# Substitutions in a nanobody against a DUF4249 family protein

A phenylalanine projecting from a β-strand, with tyrosines and charged residues nearby, distinguished this site on the target, a DUF4249 family protein from Ignavibacteria. None of the nanobodies described here was made or assayed; structures and outcomes alike were computed.

Target sequence: MKKFLEILLITTMLLFFSLSCREEVIEPNIFVENVNDPVQLNERNSYTFLLNANSFSMDLTVFPFINSSRSRISVTLIDYQAGYAKLTIQDYDNRERYTYFAAEDISLYTDIIDGYIPESVIIRTEDFSGKIKIELRKSL

Starting nanobody: QVQLVESGGGLVQPGGRLRLSCAASGFKKDVMIRQWYRQSPGTERELVAAIFSKFGFVDYGDSVKGRFTISRDNAKTTVYLEMNSLKPEDTATYYCSAQNPKKQYWGRGTQVTVSS

Here is the predicted structure of the unmutated complex.
Amino acid sequence: MKKFLEILLITTMLLFFSLSCREEVIEPNIFVENVNDPVQLNERNSYTFLLNANSFSMDLTVFPFINSSRSRISVTLIDYQAGYAKLTIQDYDNRERYTYFAAEDISLYTDIIDGYIPESVIIRTEDFSGKIKIELRKSL
Amino acid sequence: QVQLVESGGGLVQPGGRLRLSCAASGFKKDVMIRQWYRQSPGTERELVAAIFSKFGFVDYGDSVKGRFTISRDNAKTTVYLEMNSLKPEDTATYYCSAQNPKKQYWGRGTQVTVSS
Repeated sequence: MKKFLEILLITTMLLFFSLSCREEVIEPNIFVENVNDPVQLNERNSYTFLLNANSFSMDLTVFPFINSSRSRISVTLIDYQAGYAKLTIQDYDNRERYTYFAAEDISLYTDIIDGYIPESVIIRTEDFSGKIKIELRKSL
Repeated sequence: QVQLVESGGGLVQPGGRLRLSCAASGFKKDVMIRQWYRQSPGTERELVAAIFSKFGFVDYGDSVKGRFTISRDNAKTTVYLEMNSLKPEDTATYYCSAQNPKKQYWGRGTQVTVSS
């Protein structure tokens, strides 16, 4: 009886870890087929950027609709070949509060942005080849 | 254990020059990117320069472009920041950094003061 309960608890815990890992892993669901033609979804408290790049250089500024001083950034990069992507987040005073570089395959990067509202997001690429997804979402 | 150690900071007059060094140890593989950041009292940290492990790409903050140069030695364990035409606005604590896709490592910083 005690061993059965222990097996049940272990099985439940393993299932939770497996489910959590699979659900939190950024799937290679970067479905942008058009080369060098970024896709953006700029929604309330959720911004998504998708790019399938081949030797692509760009500089994009976007103003997300995040009404919180606490948000989460996520980055996935698959099929990296060359160049880099640079992500910068500015506050209301145009101060650069966050910088992240992507220049190799990234299964999942996440970080918390806390203490300021992300007023603008600057996404820059330099001779970049790869499939990248960038997300900025309101966090608890 | 990973360590990043900055050196070469000091006091210099406007228009002067300094060379910062960042020695890295304890990394199992080449890191994706090595960087210099700076922070003045009452401000946020800002990117100064970055150098990538592949293809020799570099990137600079707008305020230092043309005056500062990031480089690394042949063994790629030490990264340098050559700072020319220094201004009072360059006064800050300078930090070196190393970044892999999931983790960023920081040194303890070296002080640069530009004052007459």

Residues were numbered sequentially along each chain, without an antibody scheme. In the starting model, that phenylalanine, target Phe101, was surrounded by binder Ile33, Leu47, Ala50, Phe52 and Asp59, while binder Gln99 hydrogen-bonded to its backbone. Each mutant was compared with the template, meaning the best design up to that point. All substitutions were in the binder.

## 1. p.Phe57Leu + p.Asp59Met

Predicted affinity decreased with p.Phe57Leu + p.Asp59Met, both in CDR2. Binder Phe57 had rested against target Gly83 and Tyr84, while binder Asp59 had formed a hydrogen bond to target Tyr84 and a salt bridge to Lys86. The mutant could not be placed reliably. Losing the flat ring, the negative charge or both may have been responsible.

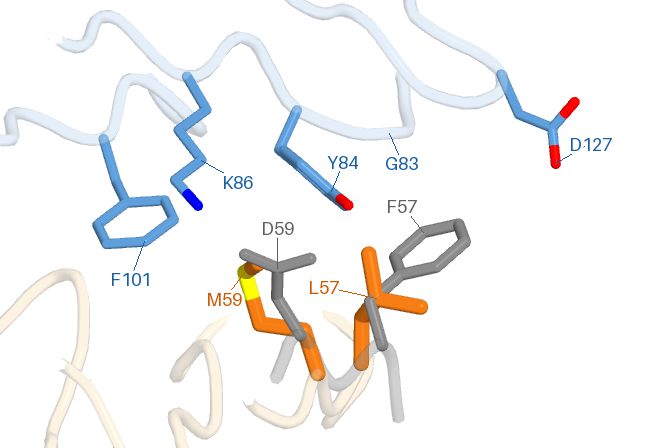
p.Phe57Leu + p.Asp59Met with target Gly83, Tyr84, Lys86 and Phe101, showing old side chains in gray, new ones in orange and target residues in blue. In every panel, a dashed line is a polar contact in that particular model; some don't hold up in repeat predictions, and the text doesn't count them.

## 2. p.Phe52Ile + p.Lys102Ser

With p.Phe52Ile + p.Lys102Ser, predicted binding was stronger, and this mutant became the template. In CDR2, the smaller Ile52 retained contact with target Tyr84 and Phe101 but not Ala103. Binder position 102 stayed peripheral. Binder Gln35 joined the packing around target Phe101, while binder Met32 and Phe55 lost theirs elsewhere. A closer fit around the target ring may explain the gain, though neither substitution was isolated.

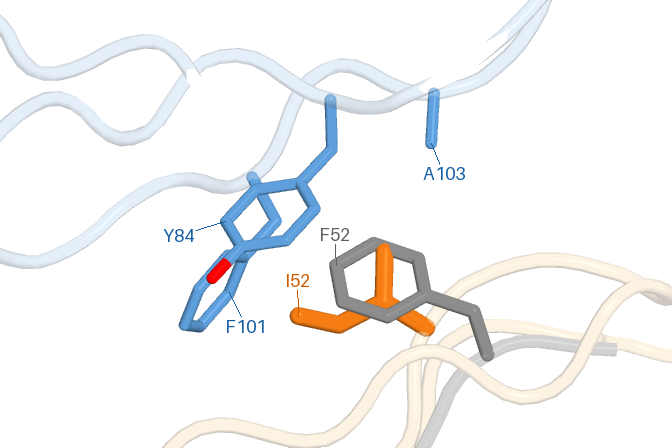
p.Phe52Ile with target Tyr84, Phe101 and Ala103.

## 3. p.Gln35Tyr + p.Phe57His

The p.Gln35Tyr + p.Phe57His mutant was far less likely to bind, by the model. Gln35 in CDR1 had touched target Phe101, and binder Phe57 had covered target Gly83 and Tyr84. No dependable complex emerged, so crowding by tyrosine and poorer packing by the more polar histidine remained conjectures.

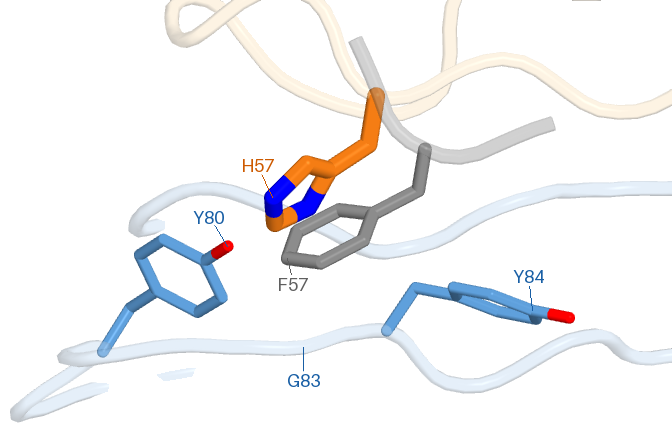
p.Phe57His with target Tyr80, Gly83 and Tyr84.

## 4. p.Gln99Leu + p.Ser102Ile

In CDR3, p.Gln99Leu + p.Ser102Ile sharply decreased predicted affinity. Binder Gln99 had lain against target Tyr100 and hydrogen-bonded to the Phe101 backbone, whereas binder Ser102 had only grazed target Tyr109. The mutant's placement was uncertain, but a leucine side chain cannot form that hydrogen bond, which offered a plausible cause.

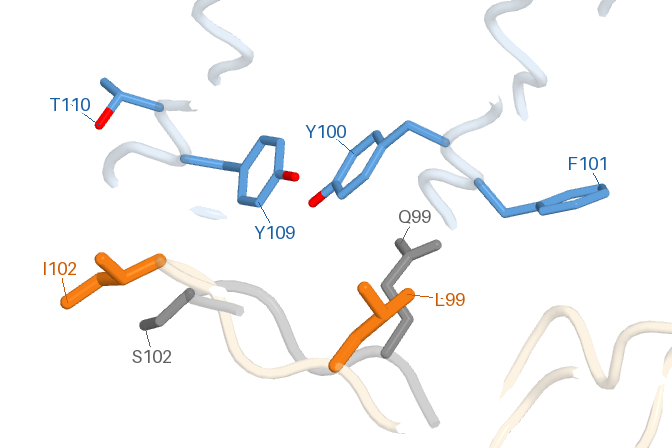
p.Gln99Leu + p.Ser102Ile with target Tyr100, Phe101 and Tyr109.

## 5. p.Ile33Val + p.Phe55Lys

After p.Ile33Val + p.Phe55Lys, predicted binding was much stronger, and both substitutions entered the template. Val33 in CDR1, one carbon smaller, still met target Phe101, and binder Met32 regained contact with target Glu104. Phe55 in CDR2 had only brushed target Tyr80 and Gln81, and its replacement made no lasting contact. Valine may have eased the fit, and lysine may have better suited an exposed position.

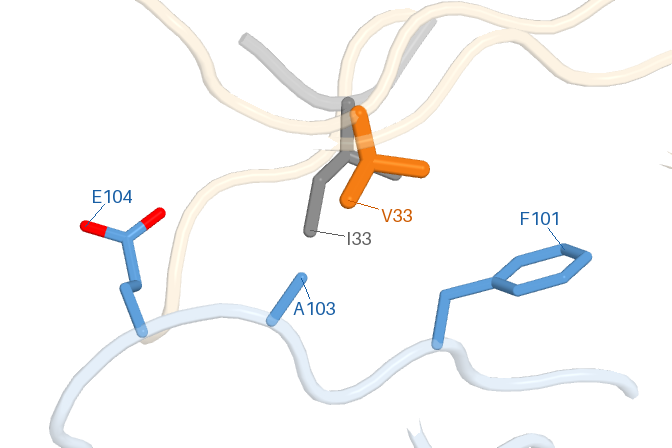
p.Ile33Val with target Phe101, Ala103 and Glu104.

## 6. p.Ile52Leu + p.Pro101Leu

Combining p.Ile52Leu + p.Pro101Leu made predicted binding much weaker. Binder Leu52 kept target Tyr84 and Phe101 and added Ala103, while Leu101 in CDR3 touched target Glu104 and Ile106, as proline had. However, binder Gln35 and Gln99, which both packed against target Phe101 in the template, no longer did so. Altered branching or a less rigid loop may have disturbed the central fit.

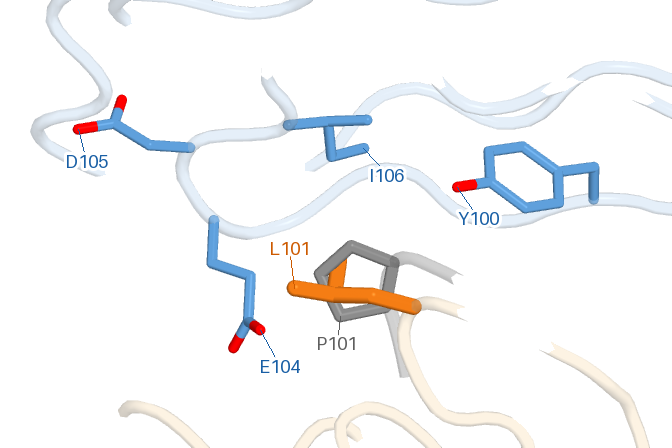
p.Pro101Leu with target Tyr100, Glu104 and Ile106.

## 7. p.Gln99Leu + p.Gln104Pro

The CDR3 pair p.Gln99Leu + p.Gln104Pro caused a large decrease in predicted affinity and left no credible bound arrangement. Binder Gln104 had lacked a stable partner, although proline could have distorted its loop. As in mutant 4, leucine removed the amide that bonded to the target Phe101 backbone, suggesting a shared cause.

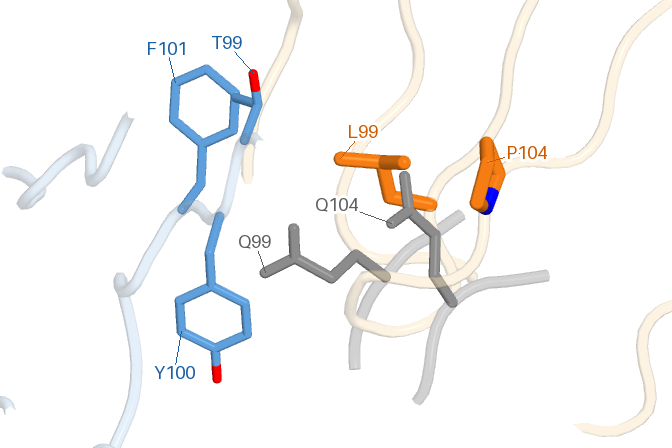
p.Gln99Leu + p.Gln104Pro with target Thr99, Tyr100 and Phe101.

## 8. p.Phe57Leu + p.Gln99Glu

With p.Phe57Leu + p.Gln99Glu, the model found binding far less likely and could not settle on a complex. Leucine removed the binder ring beside target Gly83 and Tyr84. Glutamate resembles glutamine in shape but is charged and lacks its hydrogen-bond donor, so it may have matched the target Phe101 backbone poorly. Either change could have contributed.

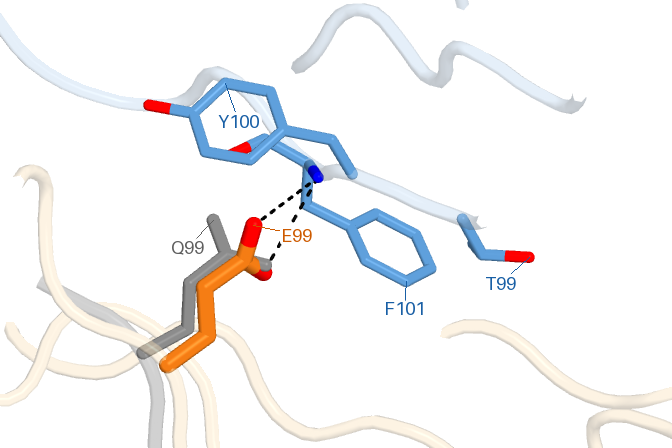
p.Gln99Glu with target Thr99, Tyr100 and Phe101.

## 9. p.Ile52Leu + p.Ser102Arg

For p.Ile52Leu + p.Ser102Arg, predicted affinity fell steeply. Binder Leu52 kept target Tyr84 but exchanged Phe101 for Ala103, which binder Met32 now also reached. Binder Arg102, like serine, merely skimmed target Tyr109. Together with mutant 6, this suggested that β-branched isoleucine fitted beside the target's aromatic rings better than its isomer.

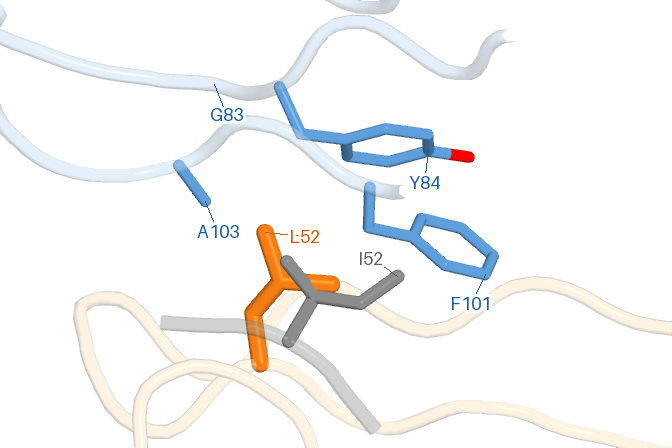
p.Ile52Leu with target Tyr84, Phe101 and Ala103.

## 10. p.Asp59Thr + p.Pro101Thr

The p.Asp59Thr + p.Pro101Thr mutant had much weaker predicted binding. In the template, binder Asp59 formed salt bridges with target Lys86 and Arg124; neutral threonine lost both and touched only target Phe101. Binder Thr101 retained target Glu104 but lost Ile106. Leaving the basic patch without a partner probably mattered, perhaps along with the reduced CDR3 packing.

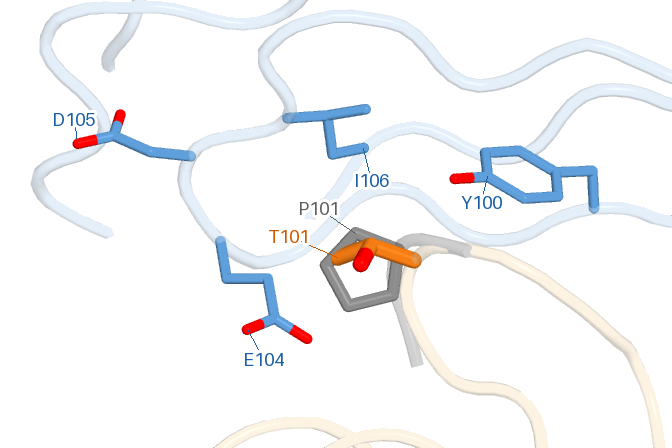
p.Pro101Thr with target Tyr100, Glu104 and Ile106.

## 11. p.Asn100His + p.Gln104Val

Introducing p.Asn100His + p.Gln104Val into CDR3 increased predicted affinity, giving a new template. Binder Val104 packed against target Tyr109, where glutamine had made no persistent contact. Binder Asn100 had lightly touched target Tyr100, and histidine found no regular partner. The added nonpolar contact was the more evident explanation, although an effect of histidine on the loop could not be excluded.

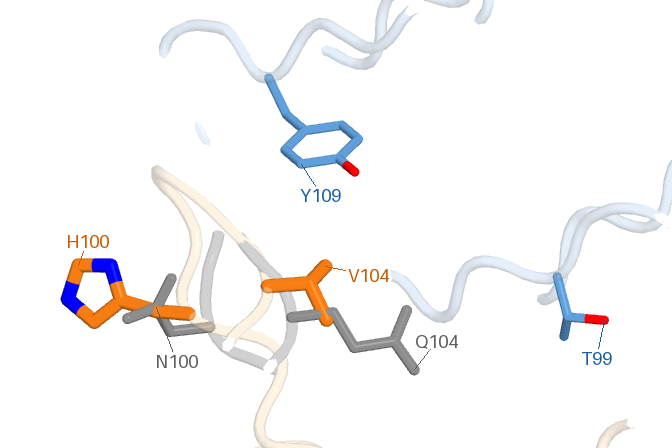
p.Asn100His + p.Gln104Val with target Thr99 and Tyr109.

## 12. p.Ile52Leu + p.Asp59Gly

In CDR2, p.Ile52Leu + p.Asp59Gly made the nanobody far less likely to bind, by the model, and its position on the target was unresolved. Glycine removed the carboxylate that had paired with target Lys86 and Arg124, while leucine reshaped the side chain facing target Tyr84 and Phe101. Both charge pairing and packing may have suffered.

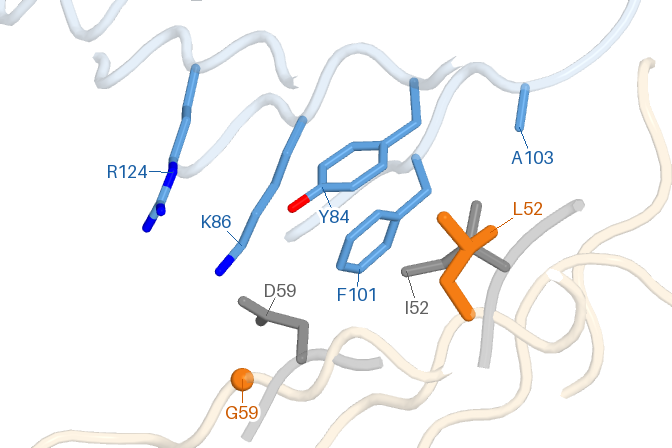
p.Ile52Leu + p.Asp59Gly with target Tyr84, Lys86, Phe101 and Arg124.

## 13. p.Met32Ser + p.Gln99Ser

With p.Met32Ser + p.Gln99Ser, predicted binding was weaker. Ser32 in CDR1 hydrogen-bonded to target Glu104, replacing methionine's packing. Binder Ser99 lost target Tyr100 and Phe101, including the backbone hydrogen bond, and scarcely reached target Glu104. Serine was probably too short to stand in for glutamine, and the new bond apparently did not compensate.

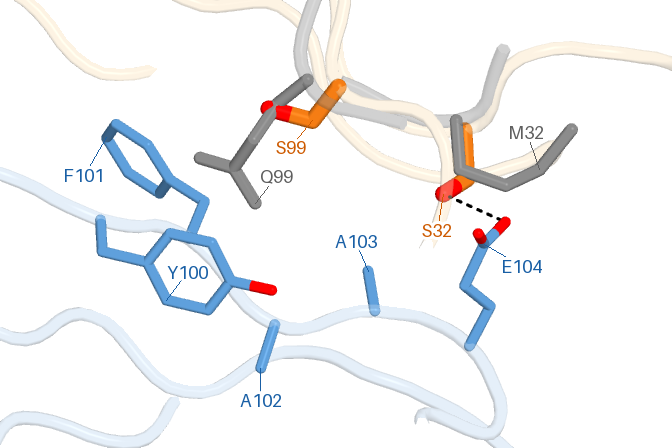
p.Met32Ser + p.Gln99Ser with target Tyr100, Phe101 and Glu104.

## 14. p.Val33Phe + p.Gln35Phe

The CDR1 substitutions p.Val33Phe + p.Gln35Phe greatly decreased predicted affinity. Both new rings touched target Phe101, and binder Phe33 also reached target Ala103 and Glu104. Yet binder Met32, Asp59 and Val104 lost their packing with target Glu104, Lys86 and Tyr109, respectively. Extra bulk at the center may have held the surrounding surfaces apart.

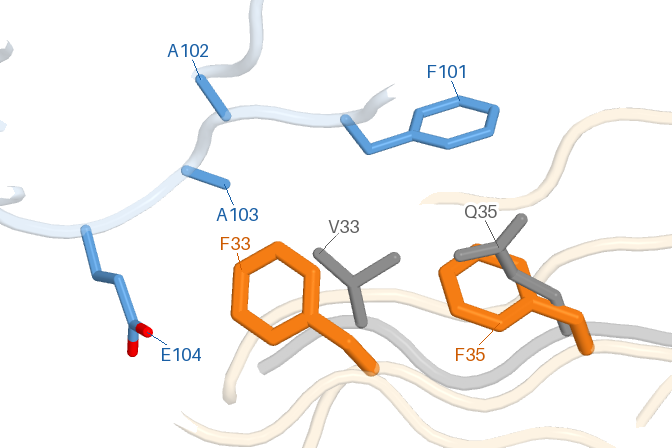
p.Val33Phe + p.Gln35Phe with target Phe101, Ala103 and Glu104.

## 15. p.Met32Ser + p.Ile52Phe

For p.Met32Ser + p.Ile52Phe, predicted binding was much weaker. Binder Ser32 both packed against and hydrogen-bonded to target Glu104, and the restored binder Phe52 added target Ala103 to Tyr84 and Phe101. Other contacts also appeared, including a hydrogen bond from binder Asp59 to target Tyr84. These gains did not explain the decline, although it agreed with the preference for isoleucine suggested by mutant 2.

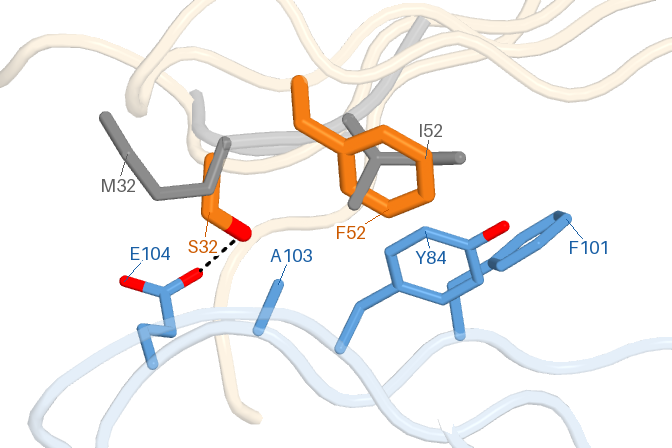
p.Met32Ser + p.Ile52Phe with target Tyr84, Phe101, Ala103 and Glu104.

## 16. p.Met32Lys + p.Gln99Asp

Following p.Met32Lys + p.Gln99Asp, predicted affinity dropped sharply. Binder Lys32 lay against target Glu104 without forming a salt bridge. Binder Asp99 lost the backbone hydrogen bond and made only glancing contact with target Tyr100, Phe101 and Glu104. Packing against target Lys86 and Tyr109 also disappeared. Aspartate may have been both too short and repelled by the nearby target glutamate.

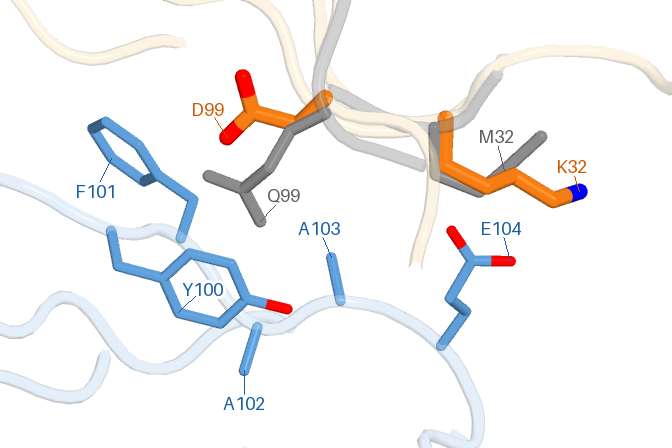
p.Met32Lys + p.Gln99Asp with target Tyr100, Phe101 and Glu104.

## 17. p.Gln35Asn + p.Ser53Gln

The nanobody carrying p.Gln35Asn + p.Ser53Gln was modelled as far less likely to bind. Binder Asn35, one methylene shorter, hardly reached target Phe101. Gln53 in CDR2 lost serine's faint contacts with target Tyr80 and Ala103. Packing was gained at target Ala102 and Ala103 and lost at Lys86 and Tyr109, suggesting that the nanobody had shifted into a poorer fit.

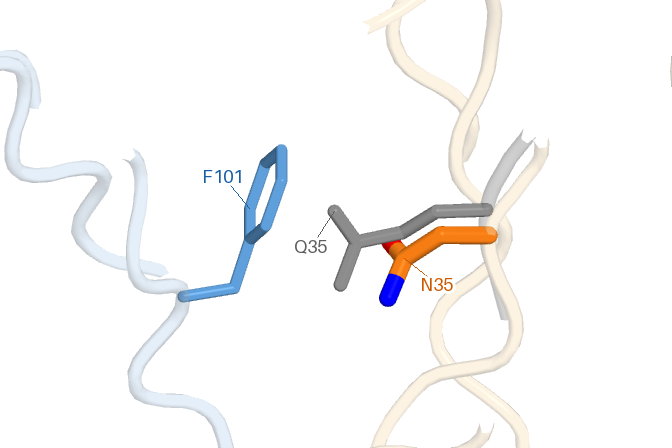
p.Gln35Asn with target Phe101.

## 18. p.Ser53Tyr + p.Asp59Tyr

Together, p.Ser53Tyr + p.Asp59Tyr made predicted binding much weaker. Binder Tyr53 found no stable partner. Binder Tyr59 still packed against target Lys86 and Phe101 but lost the salt bridges to Lys86 and Arg124, and binder Val104 lost target Tyr109. Packing alone appeared to be a poor substitute for aspartate's charge.

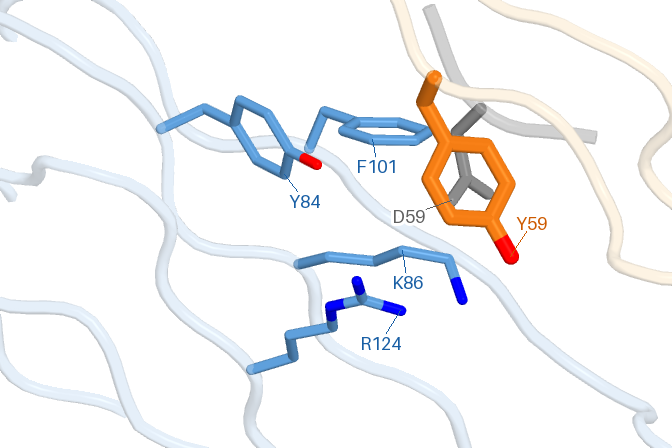
p.Asp59Tyr with target Tyr84, Lys86, Phe101 and Arg124.

## Final design and target preferences

Mutant 11 was the best design, with much stronger predicted binding than the start and a confidently modelled interface. It carried p.Ile33Val + p.Phe52Ile + p.Phe55Lys + p.Asn100His + p.Lys102Ser + p.Gln104Val.

Final nanobody: QVQLVESGGGLVQPGGRLRLSCAASGFKKDVMVRQWYRQSPGTERELVAAIISKKGFVDYGDSVKGRFTISRDNAKTTVYLEMNSLKPEDTATYYCSAQHPSKVYWGRGTQVTVSS

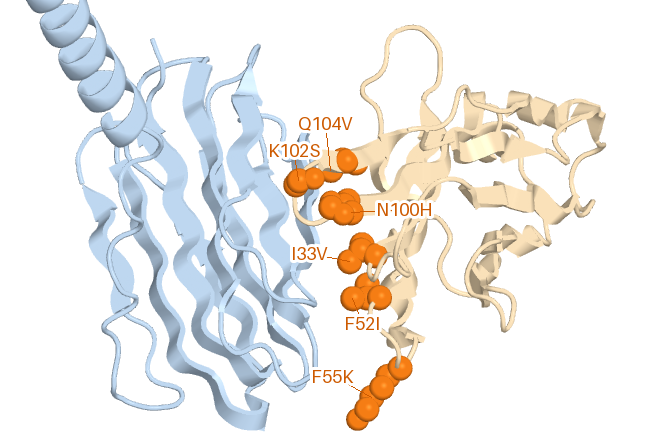
The final complex, with the target in pale blue, the binder in pale orange and side chains that differ from the start as orange spheres.

Because substitutions came in pairs, preferences at single positions remained inferences. Around target Phe101, the predictions favored modestly sized binder side chains: small, nonpolar Val33, β-branched Ile52 and the slender Gln35, alongside the unvaried Leu47 and Ala50. They also favored two polar anchors on the binder, the Gln99 amide for the target Phe101 backbone and the Asp59 carboxylate for target Lys86 and Arg124.

At the rim, the favored design placed the binder's aromatic Phe57 against target Gly83 and Tyr84, its nonpolar Val104 against target Tyr109, and its Met32 and Pro101 against target Glu104. Binder Glu44, never varied, formed a salt bridge with target Arg97.

The predictions disfavored mutants that neutralized binder Asp59, replaced Gln99, Phe57 or Pro101, put aromatic rings at 33 or 35, shortened Gln35, or used leucine or phenylalanine at 52. Extra contacts, particularly with target Ala103, often accompanied weaker predicted binding. What the predictions favored was a close, uncrowded fit around target Phe101 with both polar anchors intact.